Engineer: Start with the surface the binder covers. It belongs to a bacterial GSU2403 family nucleotidyltransferase fold protein, and it combines helix faces with neighbouring loops, greasy in some places and polar or charged in others. The binder is a nanobody, numbered sequentially along the chain shown.
Target sequence: MILLVDPWVITAGPQNGIPLEPPVDLQVANPLCFMVQKLLIKKDRKSAKHAQDLLYIYDTISLFGHLLPLFKDCWNTSVHPALGDMGDTVAREWDASFAHVTDAIRQAALIPADRKLSPEELQATCRYAFDRIVR
Starting binder: EVQLVESGGGLVQPGGSLRLSCVGSGRGFGRYHVGWYRQAPGQEPEFLARISPVGLETYADSVKGRFTISRDLAKSTVYLQMDYLKPEDTAVYYCNAYSNLFNDEAWGQGTQVTVSS

A model of the two together, with the target as the first chain:
């Protein structure tokens, strides 16, 4: 359900390396909703899958870090309203997940064997994004 | 491969100010952690400041309050504003960019800063 809120539209075709004629517009989950969904499913995750989800959140923030104001607008106008009573629960989960360096964050930082990613960078980056998007 | 060009170094009197610039190559520069280091002859390199892809700023204690890092994403440029300069700030200043997302790192050529009367 949350992945369908305010979807992004991309054009799939030769310019993206996809052999489609004519190009097709596709709806994909917006990055904010992707991150929110990972926070919502935490309790249903085994430890390794949860660590992977935290890395996904970090990578999403890193890839789209220049769009934090857009995500703030999206949170306020679309995502938080769509969550209803669960909006505050998601905000608390985001805050708790990145309040400090946890064992889950340490596990997440170890997943990319060929990248230099510290648990401190992961935590600080995701915490900063929470403060800019939700608060 | 990202490429970096520093500028803005020079000679300045104690108490003065300089602004260093680091211009990055091409697309994706805003997805790099971009920071400044300095090295005086015979010394180990010293981290000064870094700005992350999300805009999070980190400073070394030695320069907190005197140096300010900032960026202009439209110009693919990161700046280091240096105020209240002291003779001990004399060094070659290097820009560094890295991305753990792209597993890529680059250094600039360095720009000399000399603080002397």
């Amino acid at each position: 359900m949350i992945l369908l809120v305010d979807p992004w539209v991309i054009t799939a075709g030769p310019q993206n390396g996809i052999p489609l004629e004519p190009p097709v517009d596709l709806q994909v989950a917006n990055p904010l909703c992707f991150m929110v969904q990972k926070l919502l499913i935490k309790k249903d995750r085994k430890s390794a899958k949860h660590a992977q989800d935290l890395l996904y959140i970090y990578d999403t923030i890193s890839l789209f870090g220049h769009l934090l104001p857009l995500f703030k607008d999206c949170w306020n106008t679309s995502v938080h309203p769509a969550l209803g009573d669960m909006g505050d629960t998601v905000a608390r989960e985001w805050d708790a997940s990145f309040a400090h360096v946890t064992d889950a964050i340490r596990q997440a930082a170890l997943i990319p064997a060929d990248r230099k990613l510290s648990p401190e960078e992961l935590q600080a980056t995701c915490r900063y994004a929470f403060d800019r998007i939700v608060r | 491969e990202v490429q970096l060009v520093e500028s803005g170094g020079g000679l300045v009197q104690p108490g003065g100010s300089l602004r260093l610039s680091c211009v990055g190559s091409g697309r994706g520069f805003g997805r790099y952690h971009v920071g400044w280091y300095r090295q005086a002859p015979g010394q180990e390199p010293e981290f000064l400041a870094r700005i992350s892809p999300v805009g999070l700023e980190t400073y070394a204690d030695s320069v907190k309050g005197r140096f300010t890092i900032s960026r202009d994403l439209a110009k693919s440029t990161v700046y280091l504003q240096m105020d209240y300069l002291k003779p001990e700030d004399t060094a070659v200043y290097y820009c560094n960019a890295y991305s753990n997302l792209f597993n890529d790192e680059a250094w600039g050529q360095g720009t000399q800063v000399t603080v002397s009367s």
How does this binder sit there?

Analyst: In the model, CDR1 reaches the target's Leu63 through Arg31 and Glu121 through His33. CDR2 lays Val54 and Leu56 over a greasy patch that includes the target's Ile61, Leu68, Ala124 and Tyr128. In CDR3, Tyr98 and Asn100 reach Glu121, Leu101 packs against Asp59 and Leu63, and Asn103 meets Asp114. All of this, outcomes included, is what a structure prediction model expects; none of it is measured, and real binding may differ.

Engineer: First candidate: histidine in place of Asn103. The asparagine side chain hydrogen-bonds to the backbone of the target's Asp114. Better, worse or tie?

Analyst: Worse, by prediction, so the starting design remains the parent. The model finds no reliable placement for His103, so its contacts can't be read. A plausible reason is that the bulkier ring doesn't replace asparagine's compact polar contact.

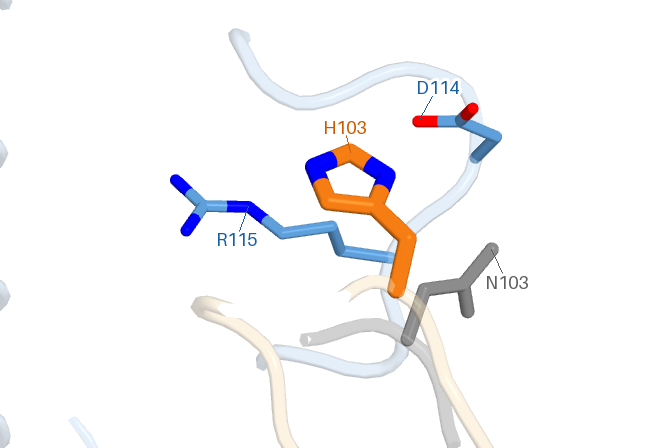
Histidine in place of the binder's Asn103, near the target's Asp114 and Arg115; the old side chain is gray, the new one orange and the target's residues blue. Throughout, dashed lines are the polar contacts of just the one model drawn; the text follows the consensus of the predictions, so the two can differ.

Engineer: Next, glutamine in place of Arg31. The arginine in CDR1 hydrogen-bonds to the backbone of the target's Leu63 and packs against that residue. Does the swap compromise recognition of the target?

Analyst: No, predicted recognition improves, and this candidate becomes the parent. Gln31 keeps both the hydrogen bond and the packing. The contacts therefore don't explain the gain; they show only that a positive charge isn't needed to make them.

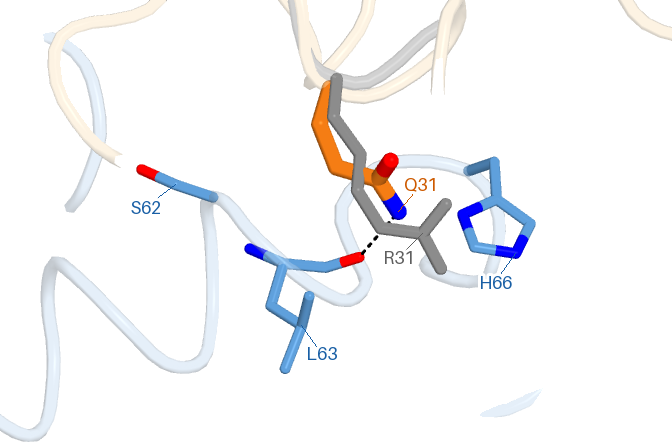
Glutamine in place of the binder's Arg31, with the target's Ser62, Leu63 and His66.

Engineer: Now three swaps together: leucine in place of Gly30, glutamate in place of Pro53 and serine in place of Asn100. Gly30 has no steady contact, and Pro53 only grazes the target's Ser62, Gly65 and His66. Asn100 hydrogen-bonds to Tyr58 and Glu121, packs on Leu117, and bonds to Arg115 through its own backbone. Would this be a step backward?

Analyst: No, a large step forward is predicted, and the trio is carried forward. Leu30 now packs on the target's His66, and Glu53 hydrogen-bonds to Ser62. Ser100 gives up the side-chain bonds to Tyr58 and Glu121 but keeps the backbone bond and the Leu117 packing. Val54 loses Ile61, and Leu101 loses Ser62. The new CDR1 and CDR2 contacts may outweigh those losses, though the swaps aren't separated.

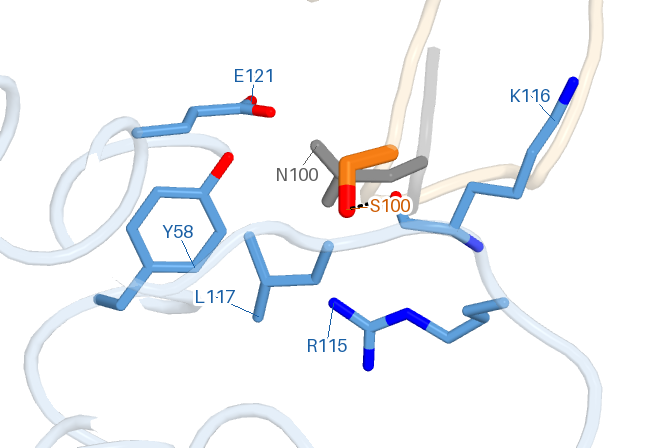
Serine in place of the binder's Asn100, with the target's Tyr58, Arg115, Lys116, Leu117 and Glu121.

Engineer: On that parent: methionine in place of Val34, tryptophan in place of Tyr98 and glycine in place of Asn103. Val34 has no steady contact, Tyr98 lightly touches Glu121, and Asn103 bonds to the Asp114 backbone and packs on Arg115. Better, worse or tie?

Analyst: Worse, the model predicts, and the parent stays. Trp98 does pack on Glu121, while Met34 still touches nothing steadily. Gly103 has no side chain with which to hold Asp114, and that loss may outweigh the added packing.

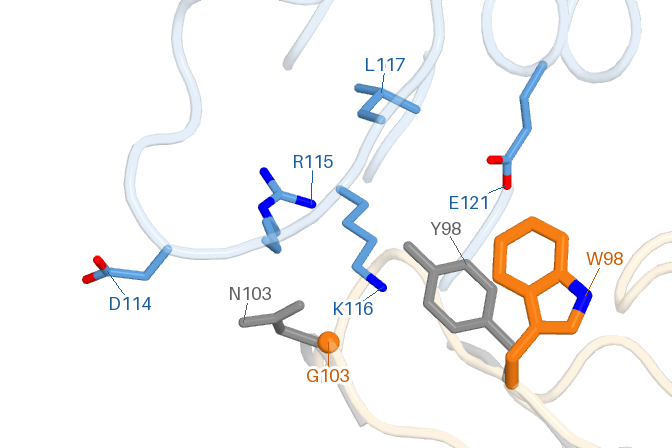
Glycine in place of the binder's Asn103 and tryptophan in place of Tyr98, with the target's Asp114, Arg115, Lys116, Leu117 and Glu121.

Engineer: Next, asparagine in place of Leu30, threonine in place of Val54 and phenylalanine in place of Leu56. Leu30 packs on His66, Val54 on Gly65, Leu68, Thr125 and Tyr128, and Leu56 on Ala124 and Tyr128. Is recognition compromised?

Analyst: Yes, severely, according to the prediction; the parent stays. None of the three new residues gets a dependable position. Two of the swaps put polar side chains where greasy ones were packing, which may contribute, but the trio can't be untangled.

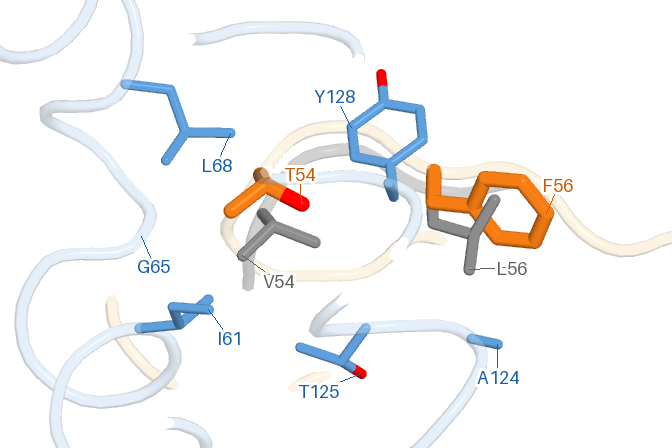
Threonine in place of the binder's Val54 and phenylalanine in place of Leu56, laid onto the parent's pose beside the target's Ile61, Gly65, Leu68, Ala124, Thr125 and Tyr128.

Engineer: Isoleucine in place of Gln31, proline in place of Glu53 and alanine in place of Ser100. Here Gln31 bonds to the Leu63 backbone, Glu53 bonds to Ser62, and Ser100 makes its backbone bond to Arg115 and packs on Leu117. A step backward?

Analyst: Yes, predicted binding worsens greatly, and the parent stays. Ile31 and Pro53 still pack on Leu63 and Ser62, but neither side chain can hydrogen-bond. Ala100 loses the Arg115 bond and merely grazes Tyr58. Val54 regains Ile61, evidently too little to compensate. Lost polar contacts are the likely theme, with no single culprit.

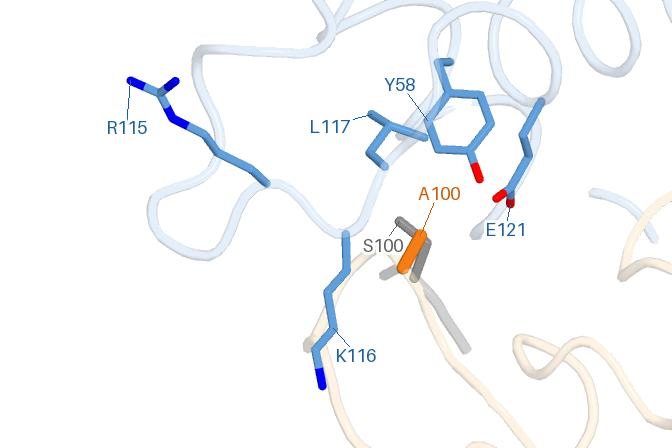
Alanine in place of the binder's Ser100, with the target's Tyr58, Arg115, Lys116, Leu117 and Glu121.

Engineer: A CDR3 set: phenylalanine in place of Tyr98, leucine in place of Ser100 and serine in place of Leu101. Tyr98 brushes Glu121, Ser100 bonds to Arg115 and packs on Leu117, and Leu101 packs on Asp59 and Leu63. Better, worse or tie?

Analyst: Far worse, as predicted, with the parent unchanged. The model can't place the altered loop with confidence. Serine at 101 is too small and polar to replace leucine's greasy packing, which may be part of the problem.

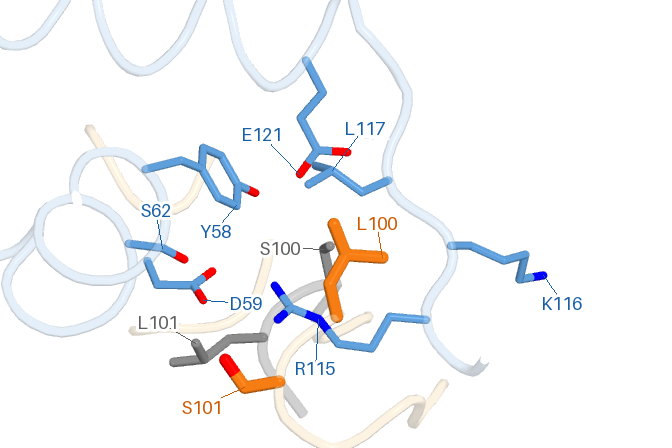
Leucine in place of the binder's Ser100 and serine in place of Leu101, laid onto the parent's pose near the target's Tyr58, Asp59, Ser62, Arg115, Lys116, Leu117 and Glu121.

Engineer: A single swap: methionine in place of Leu56, which packs on the target's Ala124 and Tyr128. Does it compromise recognition?

Analyst: No, predicted recognition is essentially unaffected, and the parent stays. Met56 packs on the same two residues. Both side chains are greasy, flexible and similar in size, which fits a tie.

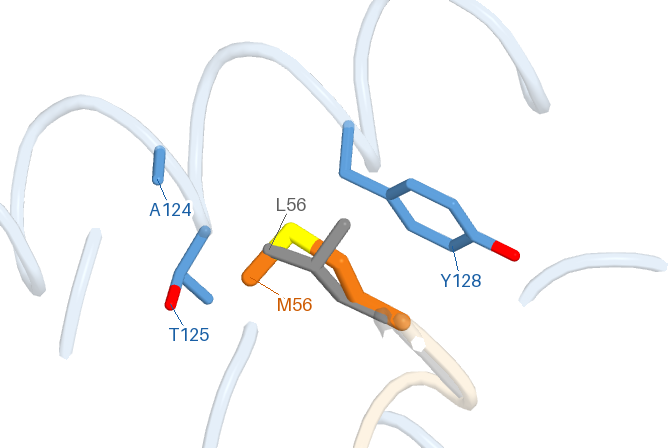
Methionine in place of the binder's Leu56, with the target's Ala124, Thr125 and Tyr128.

Engineer: That methionine again, now with serine in place of His33 and arginine in place of Tyr98. His33 hydrogen-bonds to and packs on Glu121, which Tyr98 only brushes. A step backward?

Analyst: No, a step forward is predicted, and all three swaps enter the parent. Ser33 makes no steady contact, but Arg98 forms a salt bridge with Glu121. Met56 packs as before, and Val54 regains Ile61. Since methionine alone tied, the gain probably involves the other two swaps; pairing opposite charges at Glu121 is a reasonable explanation.

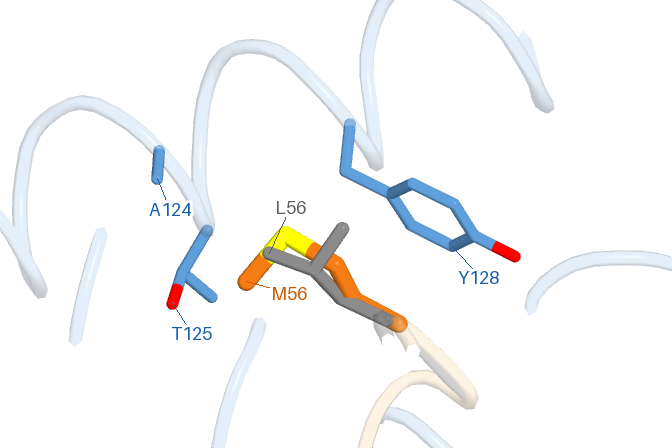
Methionine in place of the binder's Leu56 in the three-swap candidate, with the target's Ala124, Thr125 and Tyr128.

Engineer: On the new parent: threonine in place of Leu30, aspartate in place of Glu53 and tyrosine in place of Asn103. The old residues pack on His66, bond to Ser62, and bond to the Asp114 backbone while packing on Arg115. Better, worse or tie?

Analyst: Far worse in the prediction; the parent holds. No new side chain has a trustworthy position. Aspartate keeps glutamate's charge but is shorter, so it may not reach Ser62 as well, though the other swaps could matter just as much.

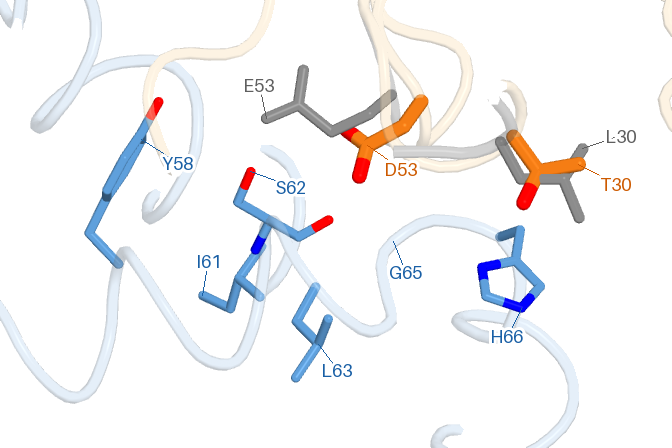
Aspartate in place of the binder's Glu53 and threonine in place of Leu30, laid onto the parent's pose near the target's Tyr58, Ile61, Ser62, Leu63, Gly65 and His66.

Engineer: Phenylalanine in place of Leu30, tyrosine in place of Gly55 and aspartate in place of Arg98. Leu30 packs on His66, Gly55 makes a backbone hydrogen bond to Tyr128, and Arg98 has its salt bridge to Glu121. Is recognition compromised?

Analyst: Yes, heavily, the model expects, so the parent stays. Phe30 still packs on His66, and Tyr55 keeps the backbone bond and adds packing there. Asp98, however, has no steady contact. It carries the same negative charge as Glu121, so losing the salt bridge is the likeliest cost.

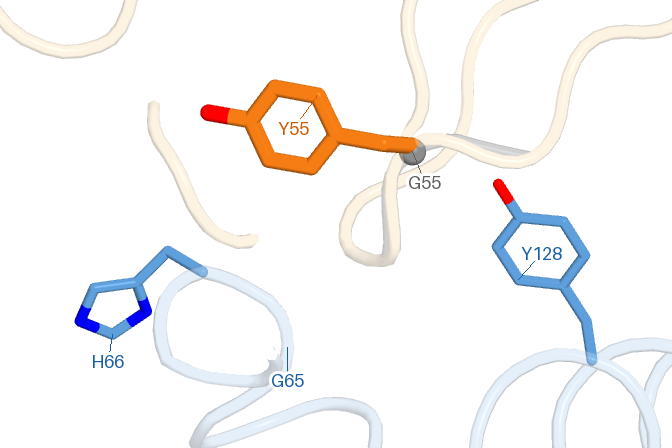
Tyrosine in place of the binder's Gly55, with the target's Gly65, His66 and Tyr128.

Engineer: Isoleucine in place of Leu30, tryptophan in place of Met56 and glycine in place of Asn103. These positions pack on His66, pack on Ala124 and Tyr128, and hold the Asp114 backbone and Arg115. A step backward?

Analyst: Yes, predicted binding falls sharply, and the parent stays. The model commits to no position for any of the three. Tryptophan's bulk at 56 and glycine's missing side chain at 103 are both possible causes.

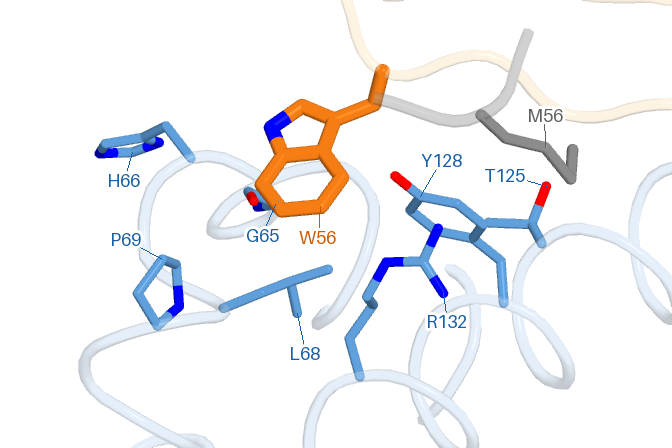
Tryptophan in place of the binder's Met56, with the target's Gly65, His66, Leu68, Pro69, Thr125, Tyr128 and Arg132.

Engineer: Just one swap: arginine in place of Glu53, which hydrogen-bonds to and packs on Ser62. Better, worse or tie?

Analyst: Far worse, by prediction, and the parent is kept. Arg53 has no dependable placement, so the contacts don't show why. But the swap stands alone, so the loss belongs to it: a longer, positive side chain appears unsuited here.

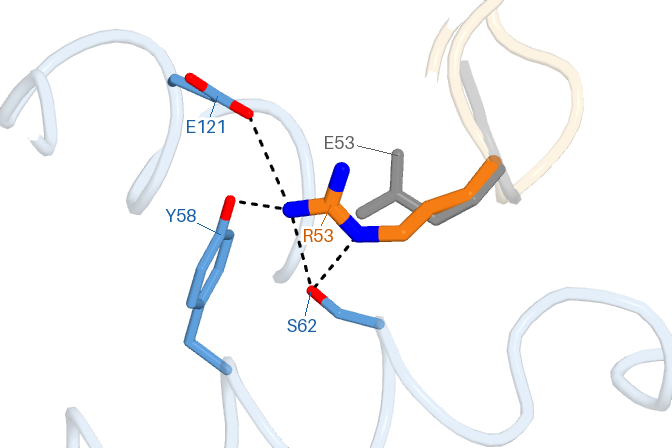
Arginine in place of the binder's Glu53, with the target's Tyr58, Ser62 and Glu121.

Engineer: Histidine in place of Gln31, aspartate in place of Glu53 and phenylalanine in place of Val54. Gln31 holds Leu63, Glu53 holds Ser62, and Val54 packs on Ile61, Gly65, Thr125 and Tyr128. Does this compromise recognition?

Analyst: Yes, badly, in the model's estimate; the parent remains. The new side chains can't be located reliably. Phenylalanine may be too large for valine's place, but the data don't isolate it.

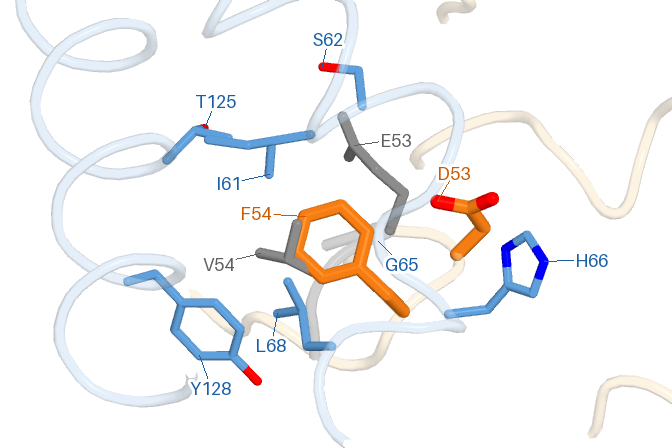
Phenylalanine in place of the binder's Val54 and aspartate in place of Glu53, with the target's Ile61, Ser62, Gly65, His66, Leu68, Thr125 and Tyr128.

Engineer: Lysine in place of Arg98, aspartate in place of Ser100 and tyrosine in place of Leu101. Arg98 pairs with Glu121, Ser100 bonds to the backbones of Arg115 and Lys116, the former through its own backbone, and Leu101 packs on Asp59 and Leu63. A step backward?

Analyst: Yes, binding is predicted to worsen, and the parent stays. Tyr101 keeps both packing contacts. Asp100 gains a salt bridge with Arg115 but sits near the like charge of Asp59 and loses the Lys116 bond. Lys98 makes no steady contact with Glu121. That lost charge pair may matter most, though this is uncertain.

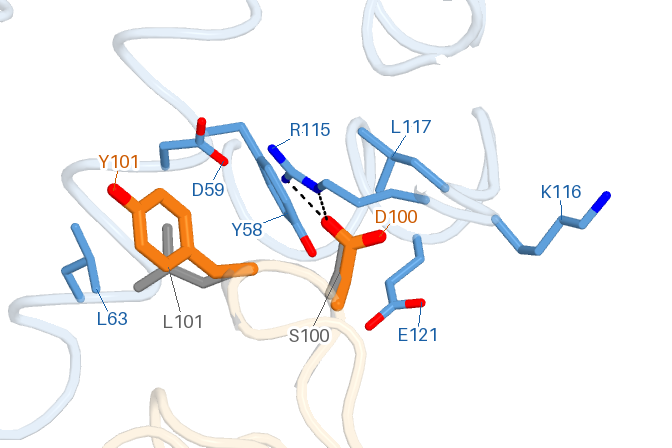
Aspartate in place of the binder's Ser100 and tyrosine in place of Leu101, with the target's Tyr58, Asp59, Leu63, Arg115, Lys116, Leu117 and Glu121.

Engineer: Which design finishes as the best?

Analyst: The parent carrying Ser33, Met56 and Arg98 on top of the earlier gains. It is predicted to be far better than the starting binder, with a confidently modelled interface.
Final binder: EVQLVESGGGLVQPGGSLRLSCVGSGRGFLQYSVGWYRQAPGQEPEFLARISEVGMETYADSVKGRFTISRDLAKSTVYLQMDYLKPEDTAVYYCNARSSLFNDEAWGQGTQVTVSS

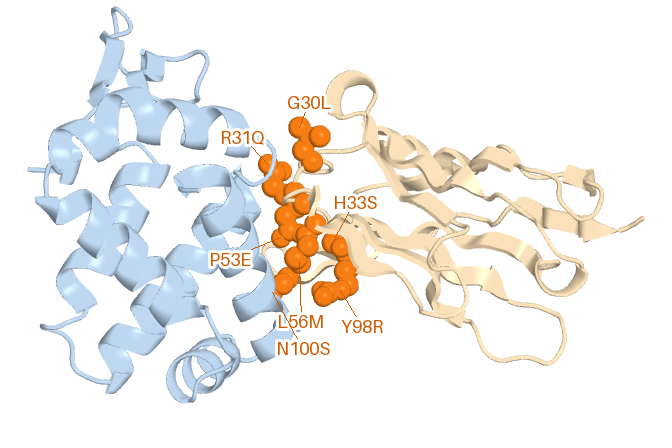
The whole final complex, with the target pale blue, the binder pale orange and the side chains that differ from the start as orange spheres.

Engineer: So what does this target want from a binder?

Analyst: The predictions favor a greasy CDR2 centre flanked by precise polar contacts. Val54 suits the patch around Ile61 and Tyr128, and position 56 accepts leucine or methionine equally. The larger aromatics tried at either position appear only in losing groups.

Around it, Leu30 covers His66, and Gln31 holds the Leu63 backbone. Glu53 reaches Ser62; arginine there is the clearest thing to avoid, since it fails alone, while aspartate and proline fail only in company.

In CDR3, the predictions favor arginine at 98 to pair with Glu121; neither aspartate nor lysine makes that contact. They favor small, polar Ser100 by Arg115 and Lys116, and greasy Leu101 against Asp59 and Leu63. Asn103 should stay to hold the Asp114 backbone: histidine alone is worse, and glycine and tyrosine lose in groups.

Engineer: And the broader lesson?

Analyst: Match charge, size and polarity to each spot, and trust single swaps over groups when assigning blame. Similar contacts don't guarantee a similar outcome, even in the model.